Student: The site on this Actinomycetota thymidylate kinase mixes greasy and aromatic side chains with many charges and a glycine-rich loop. How does a minibinder satisfy them all?

Target: MPGKFITFEGCEGSGKTTQAQLLTEHLLDEGKDAVLCRQPGGTPLGERIREILLDPKCSDMAPVVEALLFTADRAQQVIQVIRPALVEGRIVIADRFIDSSLAYQGVGRGCGLEAVKNLNEWACGDIEPDLTIFLDLKVRKGLSRVASRGLDRIEQESMEFHENVRHAYSMLMKIFPYRYVSVDALGTPQKVHARVLKHVKKIT

Starting binder: NEEFAEAFQRIYAYAQAAVNNPGLSKEEKRQAVYNAIRLLERLEFILDVDDDTDEEYDALYELLRQVEQ

Co-folded model of the target and the binder:
């Protein structure tokens, strides 16, 4: 059987990490050869890059540098883990992938969708998920901030960042309709997992 | 989430230290708080944190209000 590459995407709080882990455990329990990847991290070099991305001493980080660091981490993981696993016929499950950078750095940080796409294609080669599971969380965020809105440009920019990222995923689903499925993220982890499995069964 | 809480405490401490530093200009203090807010956005992205982060953002916005006074 050829390898299968499954990615999870979604906004914060959508349960991606939990669902990626539940799917991986399910496939292993069925006797299938599955590996879970997280980004950033998952390689010795990637863990150091993750530390830089989270370090307050590096908080004066330009958006393009953020995009480059995420891409560098991703490239190392593709070379060292993902591509070898796929060549061996394994199922690779990634908790975020290139689409996360398109949404967050390309659109959210304003680096440009085409620029970030070209950067990742150069760095990672022609690697494309067989299935991208978008965990769609419709619960509104930030109700307490409504009372203080409009007073500070920085607050408004942060709220706009989250909205722009959500909109970016809507655009990505239209660009890549053949690999995207949208899964309602509301409910218990077990209910969401059952929805995920319906789609995964079609390709595994 | 313990990893999120620990990371946020480091972000907040760094921003607070900048706000309380008499050697920094008002603009430098403002930029430090802005950088902390962008780092919190990145922290949420990396750790897939629950939408219930309003208190963390509010704490950073309060530091910004202190700078503006």
């Amino acid at each position: 059987m050829p390898g299968k590459f499954i990615t999870f995407e979604g906004c914060e709080g959508s349960g991606k990490t939990t669902q990626a882990q539940l799917l991986t455990e399910h496939l292993l329990d069925e006797g299938k050869d599955a590996v879970l990847c997280r980004q950033p991290g998952g390689t010795p070099l990637g863990e150091r890059i993750r530390e830089i991305l989270l370090d307050p001493k590096c908080s004066d980080m330009a958006p393009v540098v953020e995009a480059l660091l995420f891409t560098a981490d991703r490239a190392q993981q593709v070379i060292q883990v993902i591509r070898p696993a796929l060549v061996e016929g394994r199922i690779v499950i990634a908790d975020r992938f290139i689409d996360s950078s398109l949404a967050y750095q390309g659109v959210g940080r304003g680096c440009g969708l085409e620029a970030v796409k070209n950067l990742n294609e150069w760095a990672c080669g022609d690697i494309e998920p067989d299935l991208t599971i978008f965990l769609d969380l419709k619960v509104r965020k930030g109700l307490s901030r409504v009372a203080s809105r409009g007073l500070d440009r920085i607050e408004q920019e942060s709220m706009e960042f989250h909205e722009n990222v959500r909109h970016a995923y809507s655009m990505l689903m239209k660009i890549f309709p053949y690999r995207y499925v949208s899964v309602d993220a509301l409910g218990t982890p077990q209910k969401v997992h059952a929805r995920v499995l319906k789609h995964v069964k079609k390709i595994t | 989430n313990e990893e999120f809480a620990e990371a946020f405490q480091r972000i907040y401490a760094y921003a607070q230290a900048a706000v309380n530093n008499p050697g920094l200009s008002k603009e430098e203090k403002r930029q430090a708080v802005y950088n902390a807010i962008r780092l919190l956005e990145r922290l949420e992205f990396i750790l897939d944190v629950d939408d219930d982060t309003d208190e963390e953002y509010d704490a950073l916005y309060e530091l910004l209000r202190q700078v503006e006074q």

Tutor: All the structures and binding effects here are computed, so however believable, they remain unmeasured. The binder's second helix lays Phe45 and Ile46 against the target's Phe70, and the following loop meets the target's Gly13, Lys16 and Thr17. Each mutant is compared with the parent sequence, the best so far.

Student: What happens with Phe45 to Lys and Tyr57 to Gln in the binder?

Tutor: Predicted binding is far weaker, with no reliable pose. Phe45 nestles among the target's Phe70, Arg96, Ser100 and Tyr104, while Tyr57, on the third helix, hydrogen-bonds to its His162. A charge probably suits that aromatic pocket poorly, but either swap could be responsible.

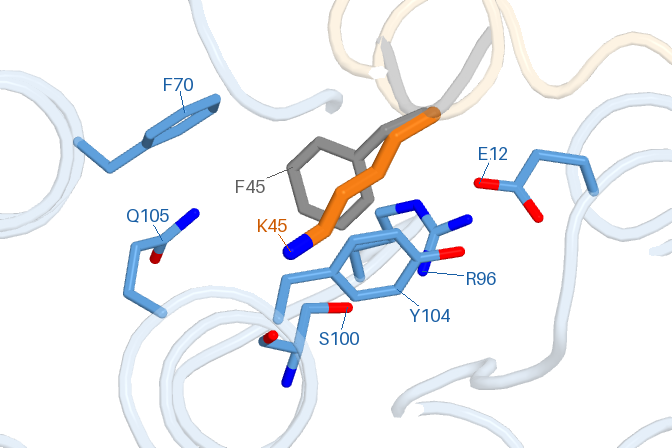
Phe45 to Lys, overlaid on the parent's pose near the target's Phe70, Arg96 and Tyr104, with the old side chain gray, the new orange and target residues blue. The close-ups each come from a single predicted structure, whose polar contacts are dashed; the text goes by what most predictions agree on, which may be fewer bonds.

Student: And Glu41 to Asp with Asp54 to Gly?

Tutor: That mutant ranks worse. On the second helix, Asp41 keeps the salt bridge to the target's Arg109 but trades a hydrogen bond with Ser158 for one with His162. On the third, Gly54 gives up the salt bridge to the target's Arg145. Either loss may matter.

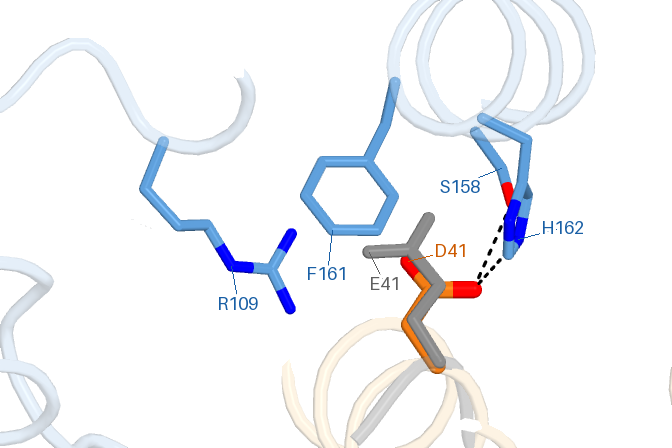
Glu41 to Asp, with the target's Arg109, Ser158, Phe161 and His162.

Student: What about Leu47 to Asp and Tyr57 to Lys?

Tutor: The ranking is essentially unchanged. Asp47 forms a salt bridge with the target's Arg50, which leucine only grazed. Lys57 pairs with the target's Glu12 instead of bonding to His162. New salt bridges need not bring a net gain, and the parent stays.

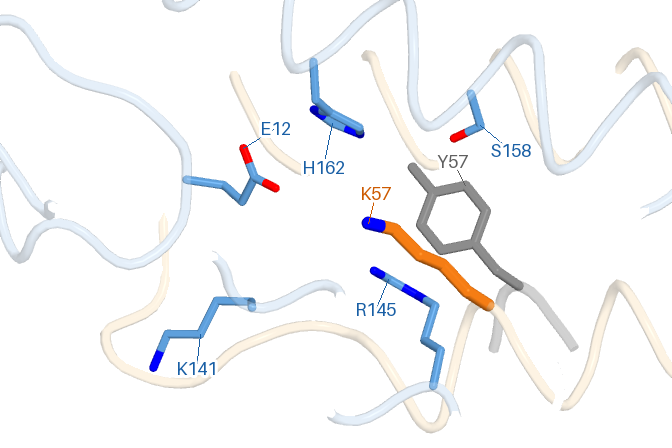
Tyr57 to Lys, with the target's Glu12 and His162.

Student: How does Ile46 to Leu do alone?

Tutor: It is expected to hurt badly. Leucine still touches the target's Pro40, Leu54 and Phe70, although the binder's Leu43 loses contact with that Leu54. The contacts hardly explain so large a drop; perhaps the pocket needs isoleucine's branch close to the backbone.

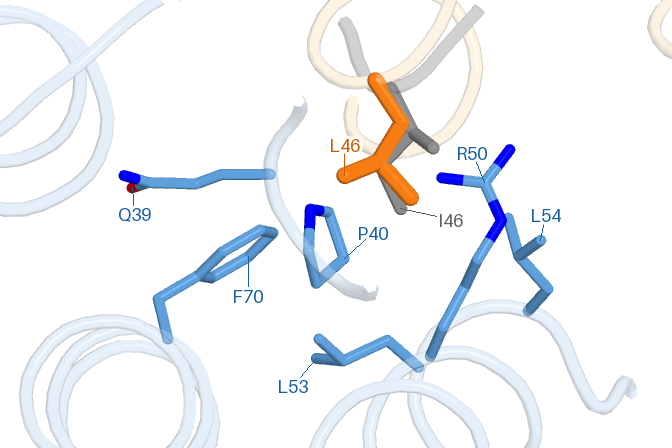
Ile46 to Leu, with the target's Pro40, Leu54 and Phe70.

Student: Suppose Arg38 to Leu comes with Glu41 to Leu?

Tutor: Predicted binding is weaker. Both second-helix positions largely let go of the target's Arg109, losing a backbone hydrogen bond and a salt bridge. Leu41 rests on the target's Phe161 and His162 but cannot hydrogen-bond to Ser158, and the binder's Tyr57 loses its bond to His162. Greasy contact seems a poor substitute for this polar network.

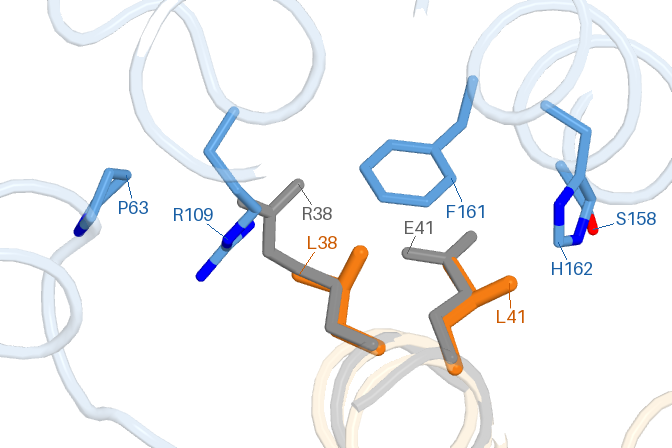
Arg38 to Leu and Glu41 to Leu, with the target's Arg109, Ser158 and Phe161.

Student: What of Glu3 to Ile plus Leu64 to Tyr?

Tutor: Together they rank far worse, and no dependable pose emerges. In the parent, Glu3 on the first helix forms a salt bridge with the target's Arg50, and Leu64 on the third leans on its Ile154. This mutant cannot separate the lost charge from the added bulk.

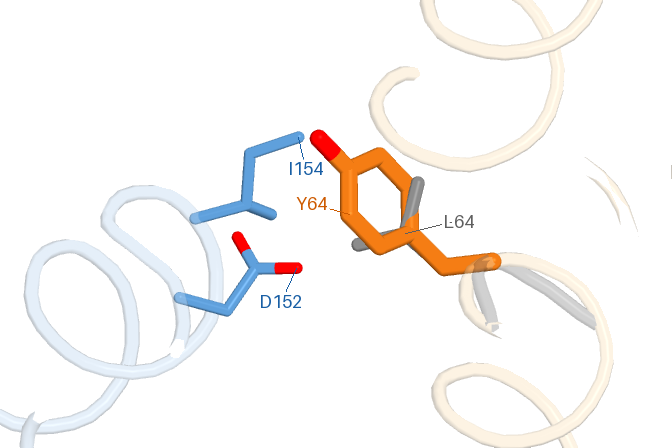
Leu64 to Tyr, overlaid on the parent's pose beside the target's Asp152 and Ile154.

Student: And Ile46 to Trp with Asp51 to Tyr?

Tutor: These are expected to hurt greatly, leaving the binder's placement uncertain. Tryptophan may be too large for the space by the target's Pro40 and Phe70. However, the loop's Asp51, which lies against the target's Lys141, changes too.

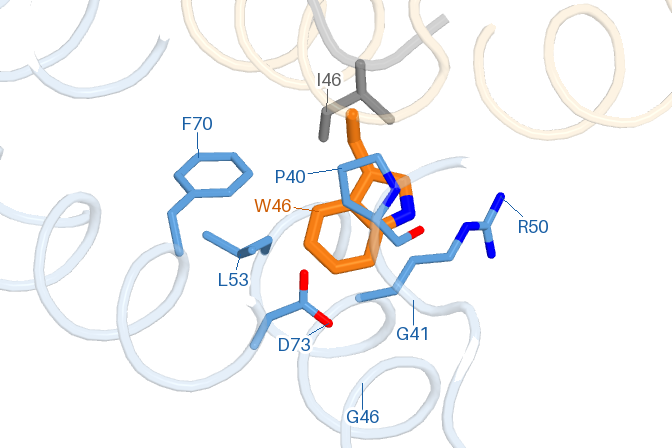
Ile46 to Trp, with the target's Pro40, Arg50, Leu53 and Phe70.

Student: How about Leu39 to Ala and Tyr61 to Phe?

Tutor: The pair ranks worse. Ala39, on the second helix, no longer reaches the target's Leu54 and Pro56, and the binder's Leu43 also leaves that leucine. Phe61, on the third, still meets the target's Glu155 and adds Ser158. Lost hydrophobic packing is the likelier cause, though it isn't isolated.

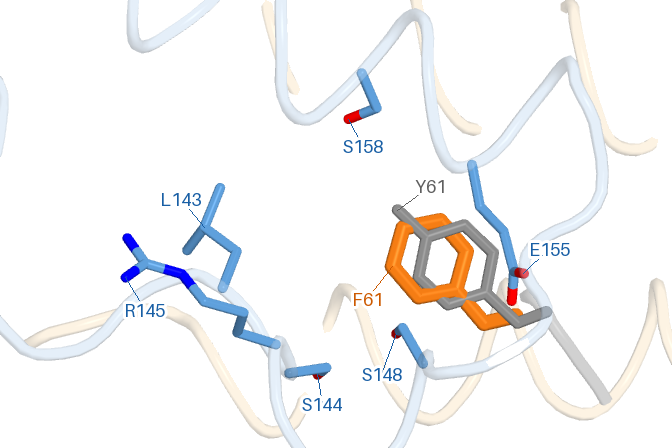
Tyr61 to Phe, with the target's Glu155 and Ser158.

Student: What do Phe45 to Met and Asp54 to Met do?

Tutor: They make predicted binding much weaker, without a trustworthy pose. Methionine is greasy but lacks the flat ring that sits by the target's Phe70 and Tyr104, and it cannot replace the binder's Asp54 as a charged partner for Arg145. Again the blame can't be divided.

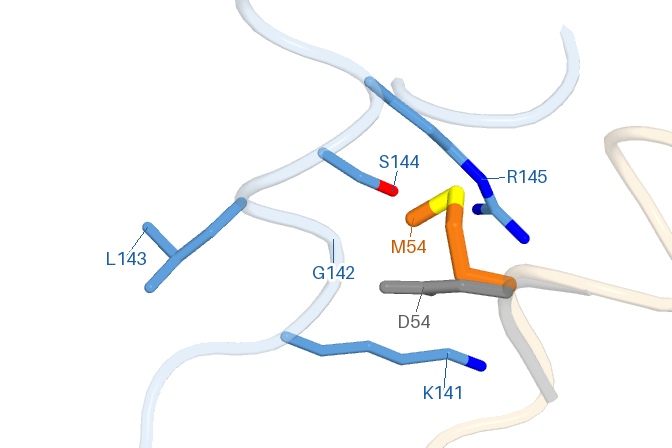
Asp54 to Met, overlaid on the parent's pose near the target's Lys141 and Arg145.

Student: And Ile46 to Tyr by itself?

Tutor: It ranks far worse, with no convincing placement. Since both a larger ring and isoleucine's own isomer fare badly, the pocket by the target's Pro40, Leu54 and Phe70 appears to select for shape as well as greasiness.

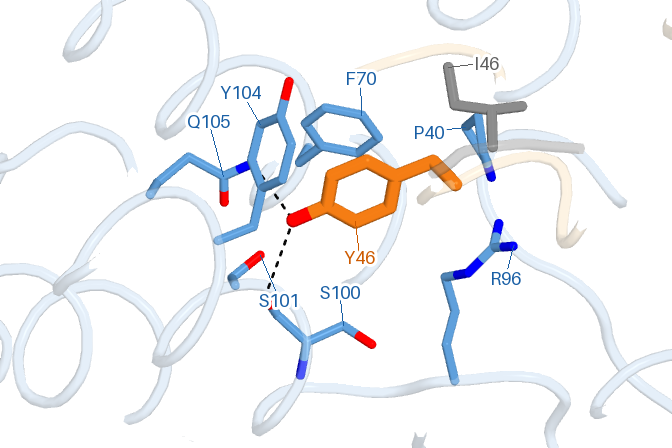
Ile46 to Tyr, with the target's Pro40, Phe70 and Tyr104.

Student: What about Glu3 to Ile alone?

Tutor: Predicted binding is far weaker, and the pose is again unresolved. The salt bridge to the target's Arg50 may be an anchor, or isoleucine may unsettle the binder's first helix. This swap could account for the earlier result with Leu64 to Tyr, whose own effect stays unknown.

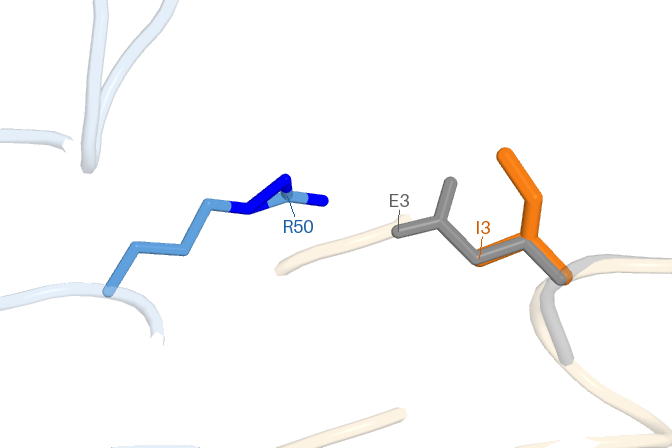
Glu3 to Ile, overlaid on the parent's pose beside the target's Arg50.

Student: How does the binder's Asp50 to Glu fare?

Tutor: It is expected to help, and this mutant becomes the parent sequence. Aspartate in this loop only brushes the target's Gly13, whereas glutamate settles against it. The extra methylene probably supplies reach while keeping a negative charge near a loop suited to phosphate.

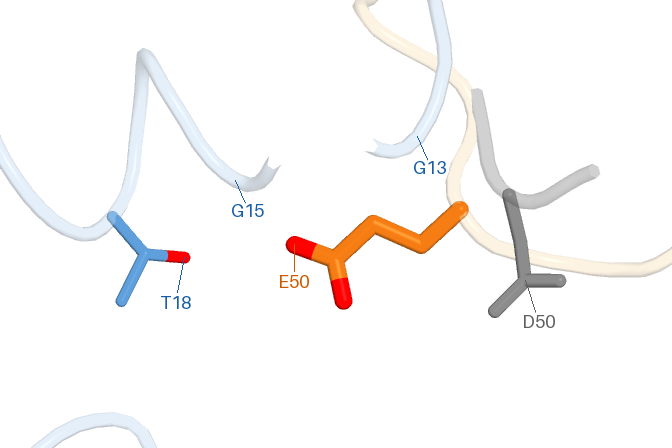
Asp50 to Glu, with the target's Gly13, Gly15 and Thr18.

Student: What about Ile46 to Leu with Glu68 to Trp?

Tutor: That ranks far worse, with no pose to rely on. Glu68, near the binder's end, has no lasting target contact in the parent. Leucine at position 46 is already costly alone, so we learn little about the tryptophan.

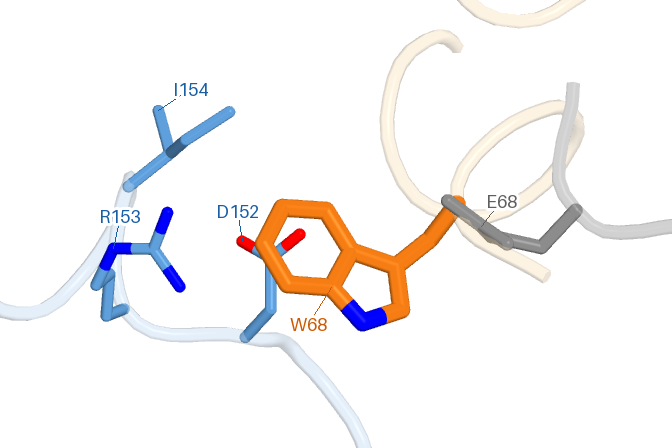
Glu68 to Trp, overlaid on the parent's pose near the target's Asp152, Arg153 and Ile154.

Student: And Arg38 to Gln with Glu50 to Gln?

Tutor: Predicted binding is weaker. Gln38 keeps the backbone hydrogen bond to the target's Arg109 and sheds the like-charge repulsion, but loses the packing. Gln50 touches the target's Gly13 and Gly15, yet has no charge. Reach alone may not suffice there, although the Arg38 swap could equally be at fault.

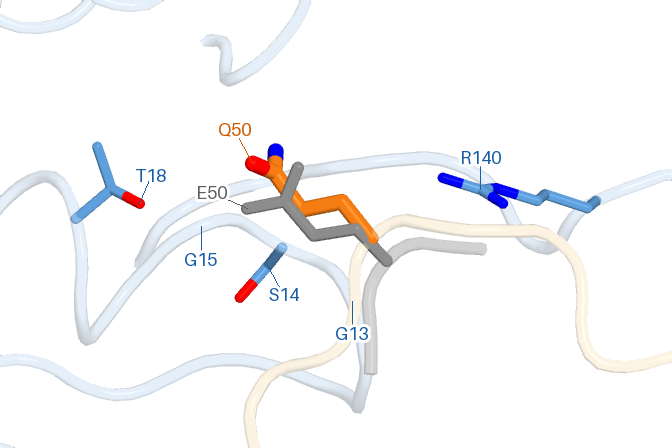
Glu50 to Gln, with the target's Gly13, Gly15 and Thr18.

Student: What happens with Tyr34 to Ser and Asp58 to Glu?

Tutor: The mutant ranks better, and both swaps carry forward. Ser34, on the second helix, still touches the target's Ile154. Glu58, on the third, pairs with the target's Arg149 instead of Arg145, despite nearing the like-charged Glu155. The binder's Arg30 now engages the target's Asp152 and Ile154, and its Glu44 pairs with Lys141. Removing the ring may let Arg30 approach, but neither swap is tested alone.

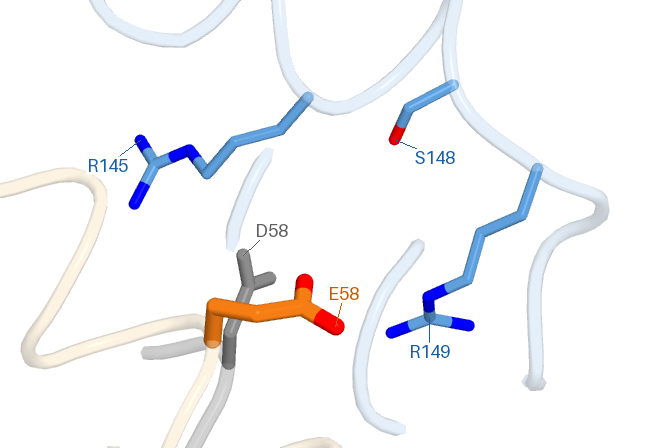
Asp58 to Glu, with the target's Arg145, Ser148 and Arg149.

Student: Which design comes out best overall?

Tutor: That one, combining Tyr34 to Ser, Asp50 to Glu and Asp58 to Glu. It ranks better than the start and has a confidently predicted interface, where Glu50 lies against the target's Gly15 and hydrogen-bonds to Thr18.

Best binder: NEEFAEAFQRIYAYAQAAVNNPGLSKEEKRQAVSNAIRLLERLEFILDVEDDTDEEYEALYELLRQVEQ

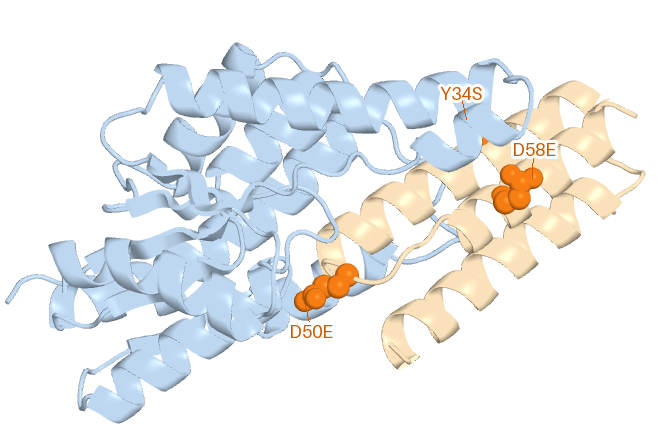
The whole final complex, with the target pale blue, the binder pale orange and side chains that differ from the start as orange spheres.

Student: So what does this target want from a binder?

Tutor: The single swaps show that the predictions favor isoleucine at binder position 46, glutamate at 3 facing the target's Arg50, and glutamate over aspartate at 50 by the glycine-rich loop.

Paired swaps give softer support for an aromatic Phe45, a full-sized hydrophobic Leu39, Arg38 and Glu41 beside the target's Arg109, and Ser34. They also suggest acids at binder positions 54 and 58, facing the target's Arg145 and Arg149. The binder's Arg42 and Asp48 form salt bridges with the target's Glu66 and Lys16, but go untested.

The predictions argue against reshaping or enlarging Ile46, stripping the interface acids of their charge, or assuming that an added salt bridge must help.